# Lab notebook: a nanobody against fumarase D from *Rouxiella*

## The starting design

The target was fumarase D from *Rouxiella*, or possibly one domain of it. The binder was a nanobody of 117 residues, numbered sequentially along the chain. No measured affinities support what follows: structures and outcomes alike were computed.

Target sequence: MSYEEPNALYAEACKLIGDTAFHFAVMGKETNKSEIADFLKSTLREKKESQQSVEKSLLYAIKLLEESFDNESKESKSAFEDKACQKK

Starting binder sequence: EVQLVESGGGLVQPGGSLRLSCAASGGTLGMNSVGWFRQAPGKEREFVAAIYKPFGSTAYADSVKGRFTISADNSKNTAYLQMNSLKPEDTAVYYCAKIEGGILKDWGQGTLVTVSS

The two are predicted to dock like this:
Amino acid sequence: MSYEEPNALYAEACKLIGDTAFHFAVMGKETNKSEIADFLKSTLREKKESQQSVEKSLLYAIKLLEESFDNESKESKSAFEDKACQKK
Amino acid sequence: EVQLVESGGGLVQPGGSLRLSCAASGGTLGMNSVGWFRQAPGKEREFVAAIYKPFGSTAYADSVKGRFTISADNSKNTAYLQMNSLKPEDTAVYYCAKIEGGILKDWGQGTLVTVSS
Repeated sequence: MSYEEPNALYAEACKLIGDTAFHFAVMGKETNKSEIADFLKSTLREKKESQQSVEKSLLYAIKLLEESFDNESKESKSAFEDKACQKK
Repeated sequence: EVQLVESGGGLVQPGGSLRLSCAASGGTLGMNSVGWFRQAPGKEREFVAAIYKPFGSTAYADSVKGRFTISADNSKNTAYLQMNSLKPEDTAVYYCAKIEGGILKDWGQGTLVTVSS
């Protein structure tokens, strides 16, 4: 049985990551997974403190980034970052 | 695909204020992020300000920080750039663009801001 990708949620999470990378670039900040994850976690905290709804894509983006920190050998991780979060 | 139309430009004295609008048609801005950019004669288009609607965060170029404020009103499908304490160096054509996944899309036609003593 084939595994089905959650394409819509994944795509939205990648858009959030890409927008964060853009934000860092225009601010002259170093762009790396840890800094992007920290920014998104700050955003989550602010939304909860303001009693705003939290989108599933934000939670998923954080999860994807945190999983990349904990995984030792995922070859597709590089492709994910190239395809989803940053274009040159 | 949305179409963005900038408005609110004009001639203003140094120290004055203007509010630019970036209205979307042919679709909705929704939860998209919006950026303002400007291009002075003989210079490259440069970043001015952005609002990242999914985060509720804003960013500003150092040259405008403290003087310009970006905002958005989803109910009016419009983003705004409030420009205060204008300087001659702010003279440029101002453009808005949608930011989606870190890619700039759907640029408007521009609105001219002239700051002249």

In the model, the nanobody sat on a mostly helical face of the target. Its CDR2 supplied much of the contact. Y52 lay against the target's F22 and H23, P54 against L16, F55 against L16, D19, F39 and T43, and A59 against M27. The backbone of P54 also hydrogen-bonded to K47. From the framework, F47 covered V26.

CDR3 contributed a different mix. I99 and L104 both rested on the target's F22, E100 formed a salt bridge with K15, and the backbones of G101 and G102 hydrogen-bonded to D19. The site is therefore greasy in patches, with charged residues between them. This design was the first current lead.

## Trial 1: E100->Q + G101->K

Both edits fell in CDR3. E100 held the salt bridge to the target's K15, and G101 gave a backbone hydrogen bond to D19.

Predicted annotation for E100->Q + G101->K: strongly affinity-reducing. The lead stayed as it was. Neither new residue could be placed reliably. A likely reason is charge: the pair removed a negative group facing K15 and added a positive one beside it.

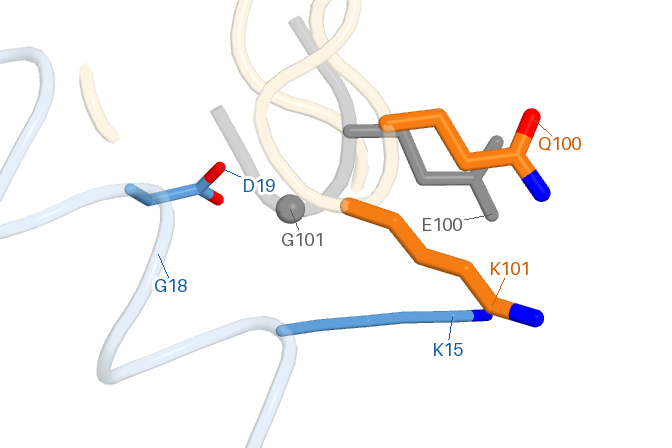
E100->Q and G101->K laid onto the earlier design's pose, with the target's K15, G18 and D19; old side chains are gray, new ones orange and target residues blue. The close-ups each come from a single predicted structure, whose polar contacts are dashed; only those that persist from model to model count as bonds in the text.

## Trial 2: F55->L + G56->S + E100->D

F55 in CDR2 packed on the target's L16, D19, F39 and T43. Its neighbor G56 had no steady contact, and E100 paired with K15.

Predicted effect on affinity, F55->L + G56->S + E100->D: beneficial. All three edits were carried forward. L55 met D19, T20 and F39, S56 came only loosely near E46, and D100 kept the salt bridge to K15. Perhaps the smaller L55 fitted more easily while the acid was preserved, but the trial could not separate the three.

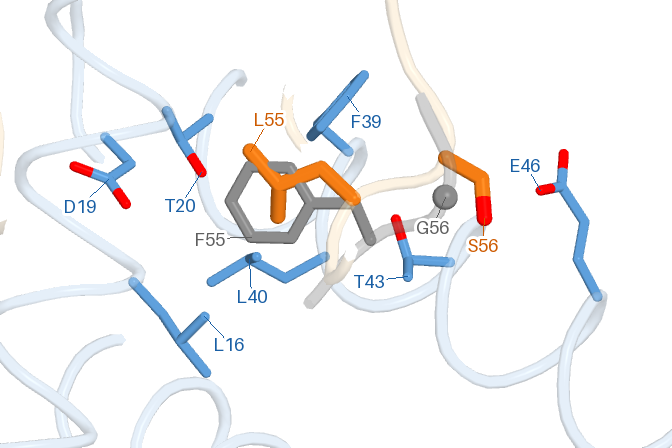
F55->L and G56->S, with the target's L16, D19, T20, F39, L40, T43 and E46.

## Trial 3: L55->F + A59->F + D100->S

Here L55 packed on the target's D19, T20 and F39, A59 on M27, and D100 held K15.

Owing to L55->F + A59->F + D100->S, the complex was predicted to weaken greatly. The lead was kept. The model gave no dependable position for any of the three. Added bulk at 59 and the lost charge at 100 are both plausible causes, with no way to divide the blame.

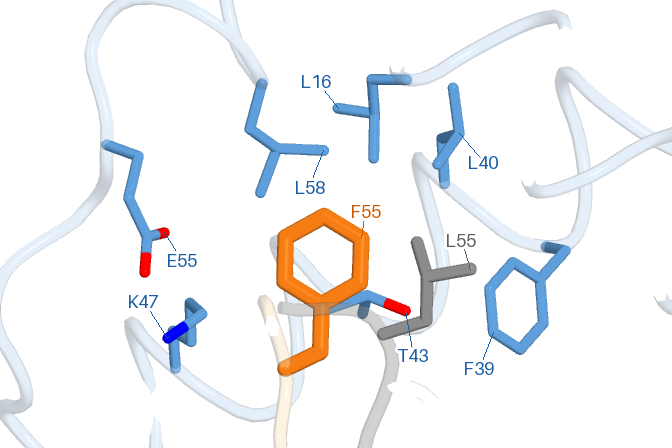
L55->F, with the target's L16, F39, L40, T43, K47, E55 and L58.

## Trial 4: Y52->L

Y52, in CDR2, lay across the target's F22 and H23.

With Y52->L in place, the target was predicted to be engaged less well than by the current lead, which stood. L52 still packed on H23 but no longer on F22. The smaller, non-aromatic side chain probably covered too little of this aromatic pair.

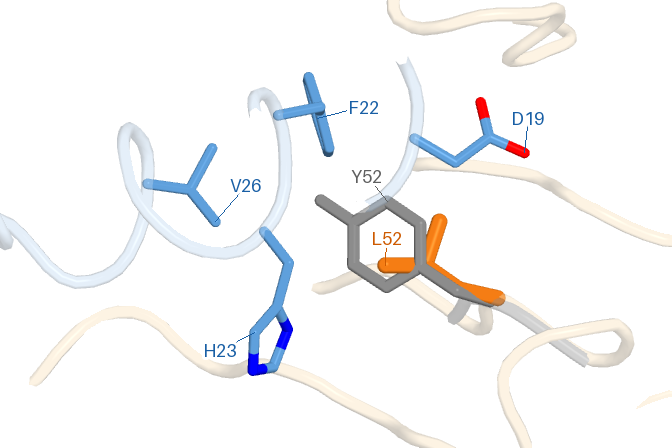
Y52->L, with the target's D19, F22, H23 and V26.

## Trial 5: L55->Q + A59->F

L55 packed on the target's D19, T20 and F39, and A59 on M27.

With L55->Q + A59->F introduced, the predicted affinity fell sharply, and the edits were dropped. Neither residue settled into a trustworthy position. A polar amide is a poor partner for F39, and phenylalanine is much larger than alanine, so either edit could be responsible.

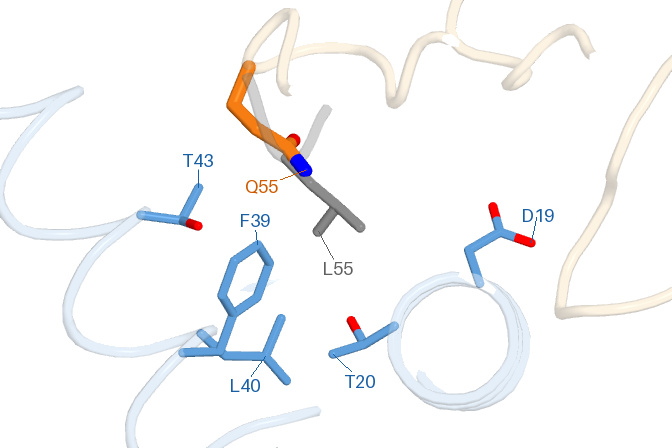
L55->Q laid onto the earlier design's pose, with the target's D19, T20, F39, L40 and T43.

## Trial 6: Y52->I

This edit returned to Y52 and its contacts with the target's F22 and H23.

Predicted affinity class for Y52->I: compromised. The lead did not change. I52 packed on D19 and H23 and lost F22, while neighboring L55 exchanged D19 for L16. As with leucine, the missing aromatic contact with F22 is the likeliest cause.

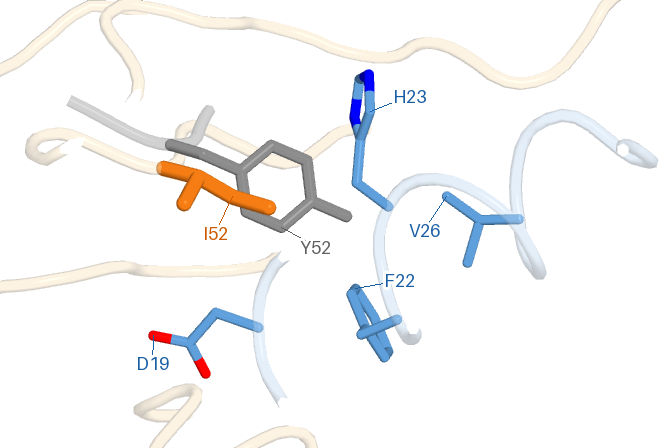
Y52->I, with the target's D19, F22, H23 and V26.

## Trial 7: S33->R + L55->E + G102->A

S33 in CDR1 sat only loosely near the target's D19. L55 packed on D19, T20 and F39, and G102 gave D19 a backbone hydrogen bond.

Predicted annotation for S33->R + L55->E + G102->A: strongly affinity-reducing. Nothing was carried forward. None of the new residues had a convincing placement. Glutamate at 55 would bring negative charge towards D19 and the greasy F39, a reasonable suspect but not an isolated one.

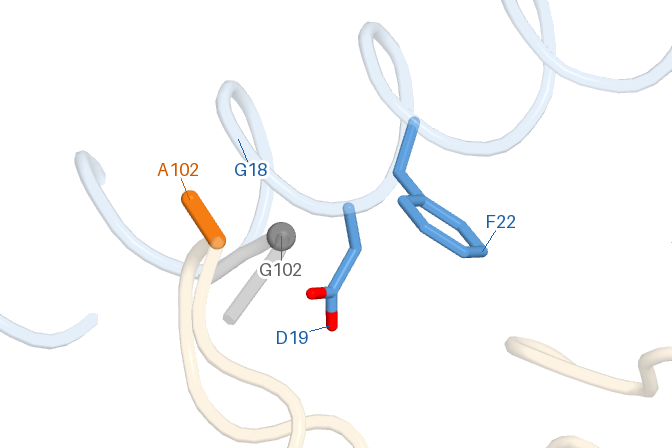
G102->A laid onto the earlier design's pose, with the target's G18, D19 and F22.

## Trial 8: S57->Q + G102->E + L104->Y

S57 in CDR2 lightly approached the target's H23 and F39. G102 hydrogen-bonded to D19 through its backbone, and L104 packed on F22.

The predicted effect on affinity of S57->Q + G102->E + L104->Y was heavily detrimental, and the lead remained in place. No edited position was modelled with confidence. Glutamate at 102 would put an acid near D19, where repulsion is likely, though the other two edits may have contributed.

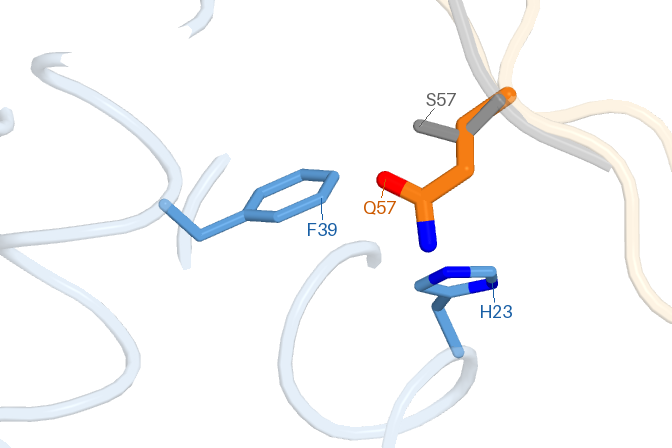
S57->Q laid onto the earlier design's pose, with the target's H23 and F39.

## Trial 9: I99->L + L104->K

Both CDR3 residues packed on the target's F22.

Owing to I99->L + L104->K, the complex was predicted to weaken greatly, so both edits were set aside. Neither side chain could be located reliably. Lysine's charge suits F22 poorly and is the simpler explanation, but I99->L was not tested apart from it.

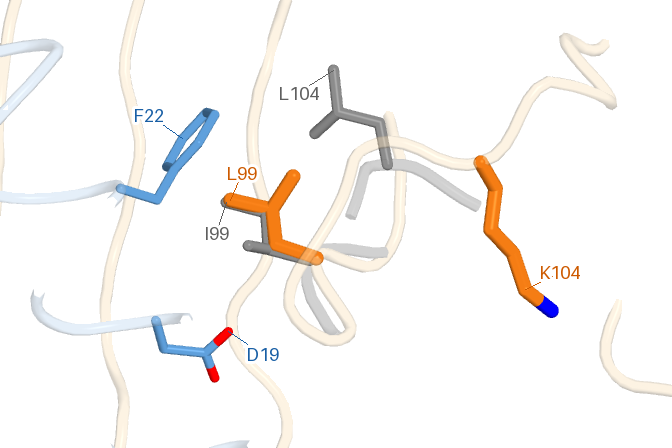
I99->L and L104->K laid onto the earlier design's pose, with the target's D19 and F22.

## Trial 10: S57->I

S57 made only light contact with the target's H23 and F39.

With S57->I in place, the target was predicted to be engaged less well than by the current lead, which was retained. I57 packed firmly on H23 and F39, yet L55 lost D19 and F39 while gaining L16, and A59 lost M27. The larger side chain probably displaced its neighbors.

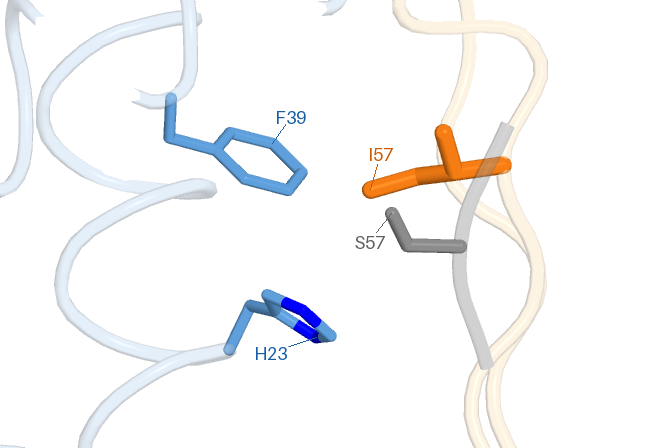
S57->I, with the target's H23 and F39.

## Trial 11: S57->P + I99->L

S57 lay lightly near the target's H23 and F39, and I99 packed on F22.

With S57->P + I99->L introduced, the predicted affinity dropped sharply, leaving the lead unchanged. Neither replacement had a reliable pose. Proline's rigidity may have disturbed CDR2, but the pairing leaves this open.

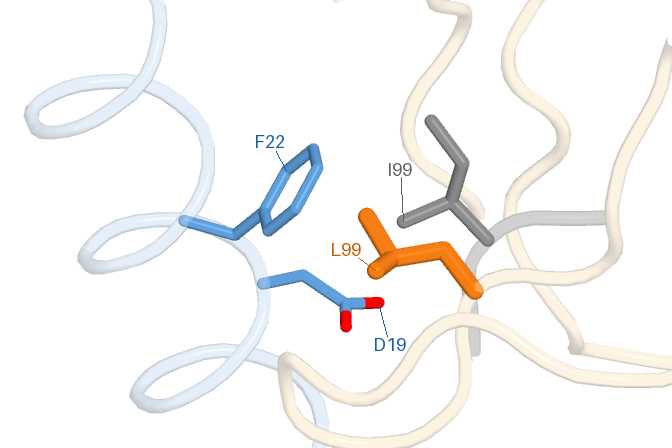
I99->L, with the target's D19 and F22.

## Trial 12: P54->V

P54, in CDR2, packed on the target's L16.

Predicted affinity class for P54->V: improved. V54 joined the lead. It packed on L16 and the target's E55, with a backbone hydrogen bond to K47. Nearby, S56 gained a hydrogen bond to K47, and L55 took up L16 while leaving D19. Valine probably offered a better-fitting greasy surface here.

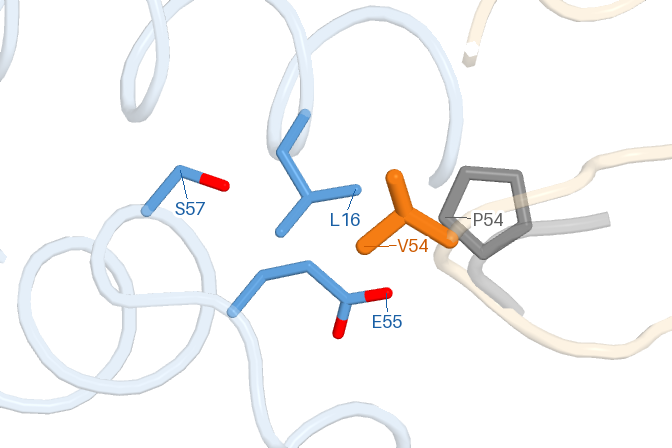
P54->V, with the target's L16, E55 and S57.

## Trial 13: Y52->W + G102->A

Y52 covered the target's F22 and H23, and G102 hydrogen-bonded to D19 through its backbone.

Predicted annotation for Y52->W + G102->A: affinity-reducing. The lead held. W52 kept F22 and H23 and added D19; A102 kept its hydrogen bond and also packed on F22. L55 regained D19. The contacts do not explain the loss.

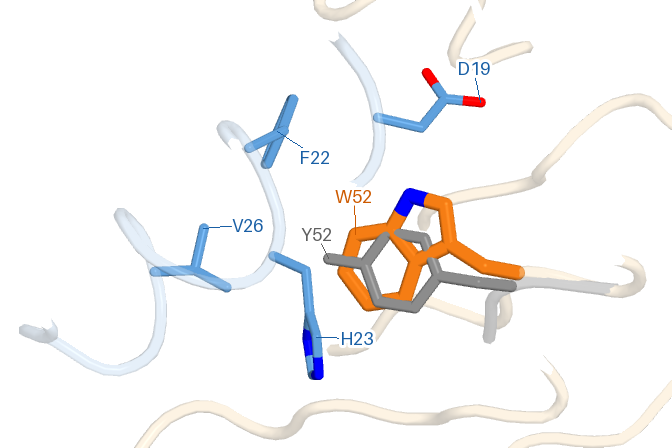
Y52->W, with the target's D19, F22, H23 and V26.

## Trial 14: Y52->Q + I99->L + G101->Y

Y52 packed on the target's F22 and H23, I99 on F22, and G101 bonded to D19 through its backbone.

The predicted effect on affinity of Y52->Q + I99->L + G101->Y was strongly detrimental, and none was kept. Q52 hydrogen-bonded to T20 and the backbone of L16 and packed on D19 and H23. L99 touched D19 and F22. Y101 kept the D19 bond, reached the backbone of A11 and packed on C14 and K15. However, D100 no longer packed on K15, and S56 lost K47. New polar contacts probably did not repay those losses.

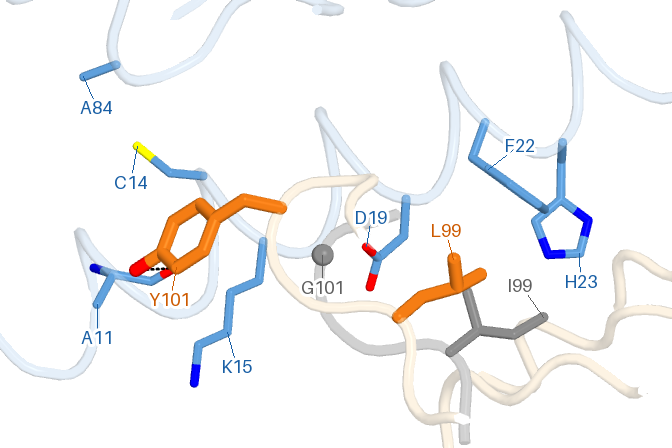
G101->Y and I99->L, with the target's A11, C14, K15, D19, F22, H23 and A84.

## Trial 15: A59->P

A59 sat lightly against the target's H23, V26 and M27.

Owing to A59->P, the complex was predicted to weaken greatly, and alanine was kept. P59 packed on H23 and M27, so the contacts alone do not account for so large a drop. Proline's rigid ring may have strained the loop.

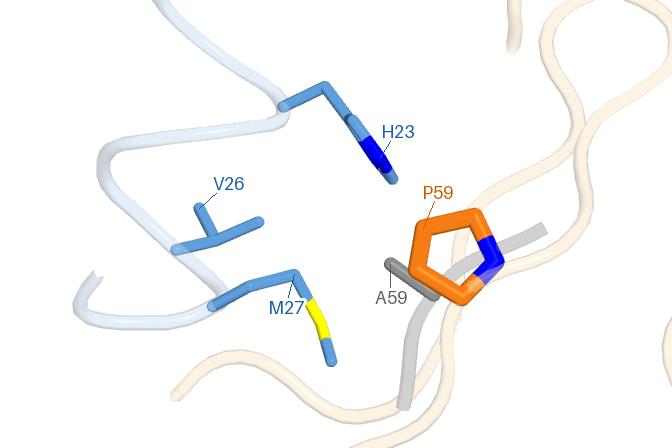
A59->P, with the target's H23, V26 and M27.

## Trial 16: L104->F

L104, in CDR3, packed on the target's F22.

With L104->F in place, the target was predicted to be engaged far less well than by the current lead, which stayed put. F104 still packed on F22, so the listed contacts offer no explanation. The larger ring may simply have fitted poorly.

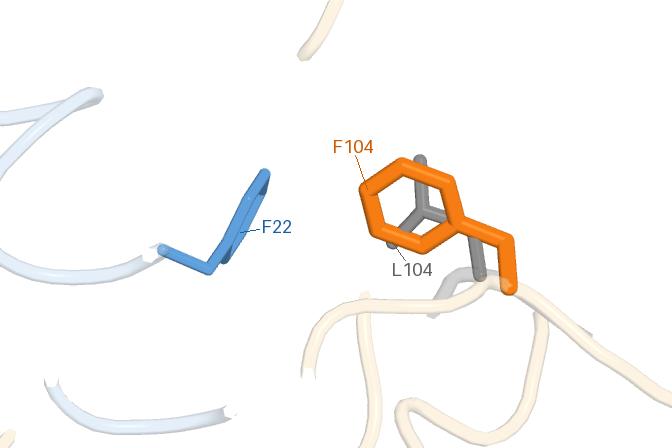
L104->F, with the target's F22.

## Trial 17: S33->T + G101->A

S33 loosely neighbored the target's D19, to which G101 gave a backbone hydrogen bond.

With S33->T + G101->A introduced, the predicted affinity fell sharply; the lead was unaltered. T33 hydrogen-bonded to D19, and A101 kept its backbone bond while packing on K15. Yet D100 lost its salt bridge with K15, a probable cost whichever edit caused it.

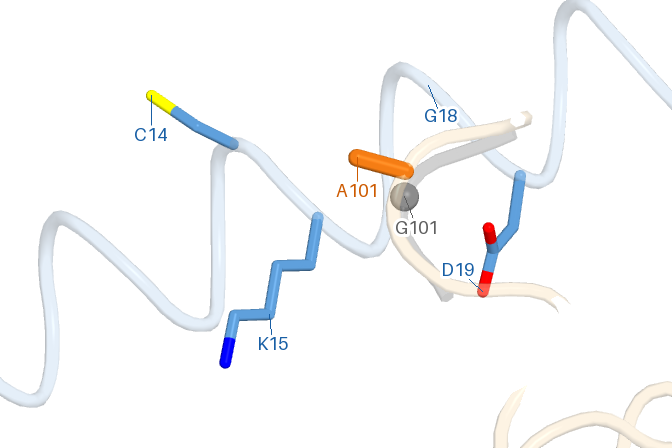
G101->A, with the target's C14, K15, G18 and D19.

## Trial 18: T58->S + G101->D

T58 in CDR2 came only lightly near the target's H23. G101 made its usual backbone bond to D19.

Predicted affinity class for T58->S + G101->D: severely compromised. Both edits were discarded. S58 behaved like T58, while D101 kept the D19 bond, packed on K15 and gained a salt bridge with K87. Those contacts do not explain the result.

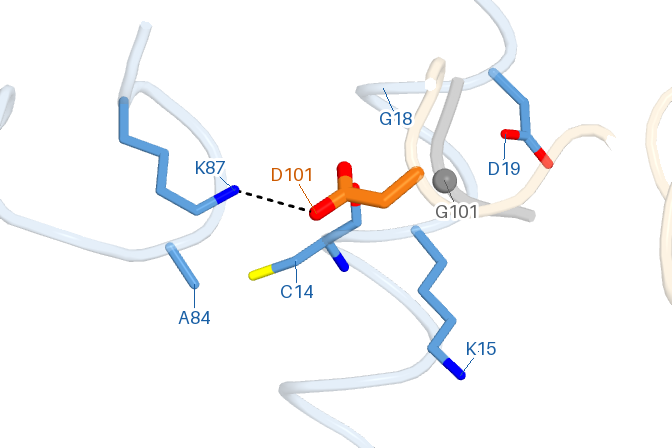
G101->D, with the target's C14, K15, G18, D19, A84 and K87.

## Trial 19: S33->N + D100->E

S33 was loosely placed by the target's D19, and D100 held a salt bridge with K15.

Predicted annotation for S33->N + D100->E: affinity-enhancing. Both edits entered the lead. N33 hydrogen-bonded to D19, and E100 retained the packing and salt bridge with K15. The new polar contact is a plausible source of the gain, although the longer acid may have helped.

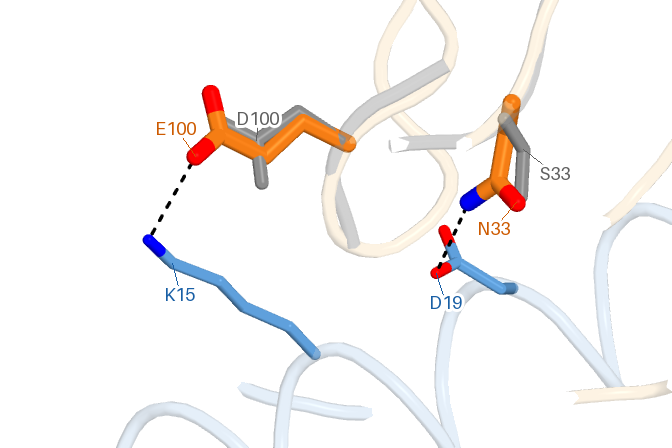
D100->E and S33->N, with the target's K15 and D19.

## The final design

The lead after this trial was the best of the run, predicted to bind far better than the start. It differed by S33->N, P54->V, F55->L and G56->S; position 100 had returned to glutamate.

Final binder sequence: EVQLVESGGGLVQPGGSLRLSCAASGGTLGMNNVGWFRQAPGKEREFVAAIYKVLSSTAYADSVKGRFTISADNSKNTAYLQMNSLKPEDTAVYYCAKIEGGILKDWGQGTLVTVSS

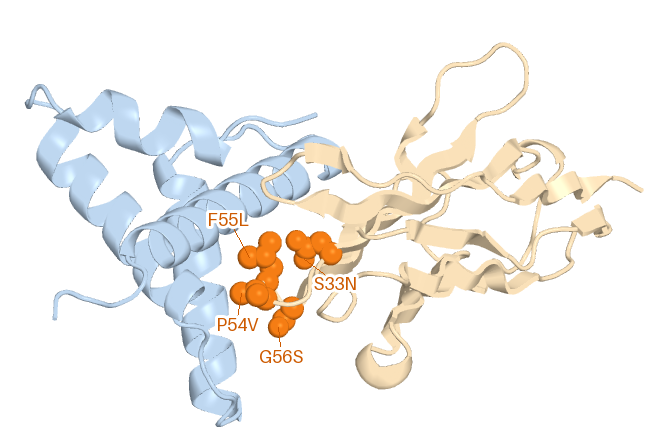
The whole final complex, with the target pale blue, the binder pale orange and the side chains that differ from the start as orange spheres.

## What this target wants from a binder

The predictions favor a compact, greasy CDR2 and a CDR3 that combines glycines, an acid and aliphatic side chains.

At 52, tyrosine suits the target's F22 and H23. Leucine and isoleucine each did worse alone; tryptophan and glutamine failed only in company. At 54, valine beat proline in a clean comparison. Leucine at 55 belongs to the best design, but its advantage over phenylalanine was never isolated. Small residues are favored at 57 and 59: isoleucine at 57 and proline at 59 were each harmful alone.

In CDR3, an acid at 100 should face K15. Both aspartate and glutamate appeared in successful leads, so their ranking is unsettled. Glycine at 101 and 102 is the safer choice beside D19, though every replacement came with another edit. Isoleucine at 99 and leucine at 104 suit F22; only phenylalanine at 104 was shown to hurt by itself. Asparagine at 33 looks promising for D19, with its share of the credit still open.

What to avoid is bulk in the tight parts of CDR2, lost negative charge opposite K15, and the assumption that more contacts mean tighter binding. Several variants gained contacts and were still predicted to be worse.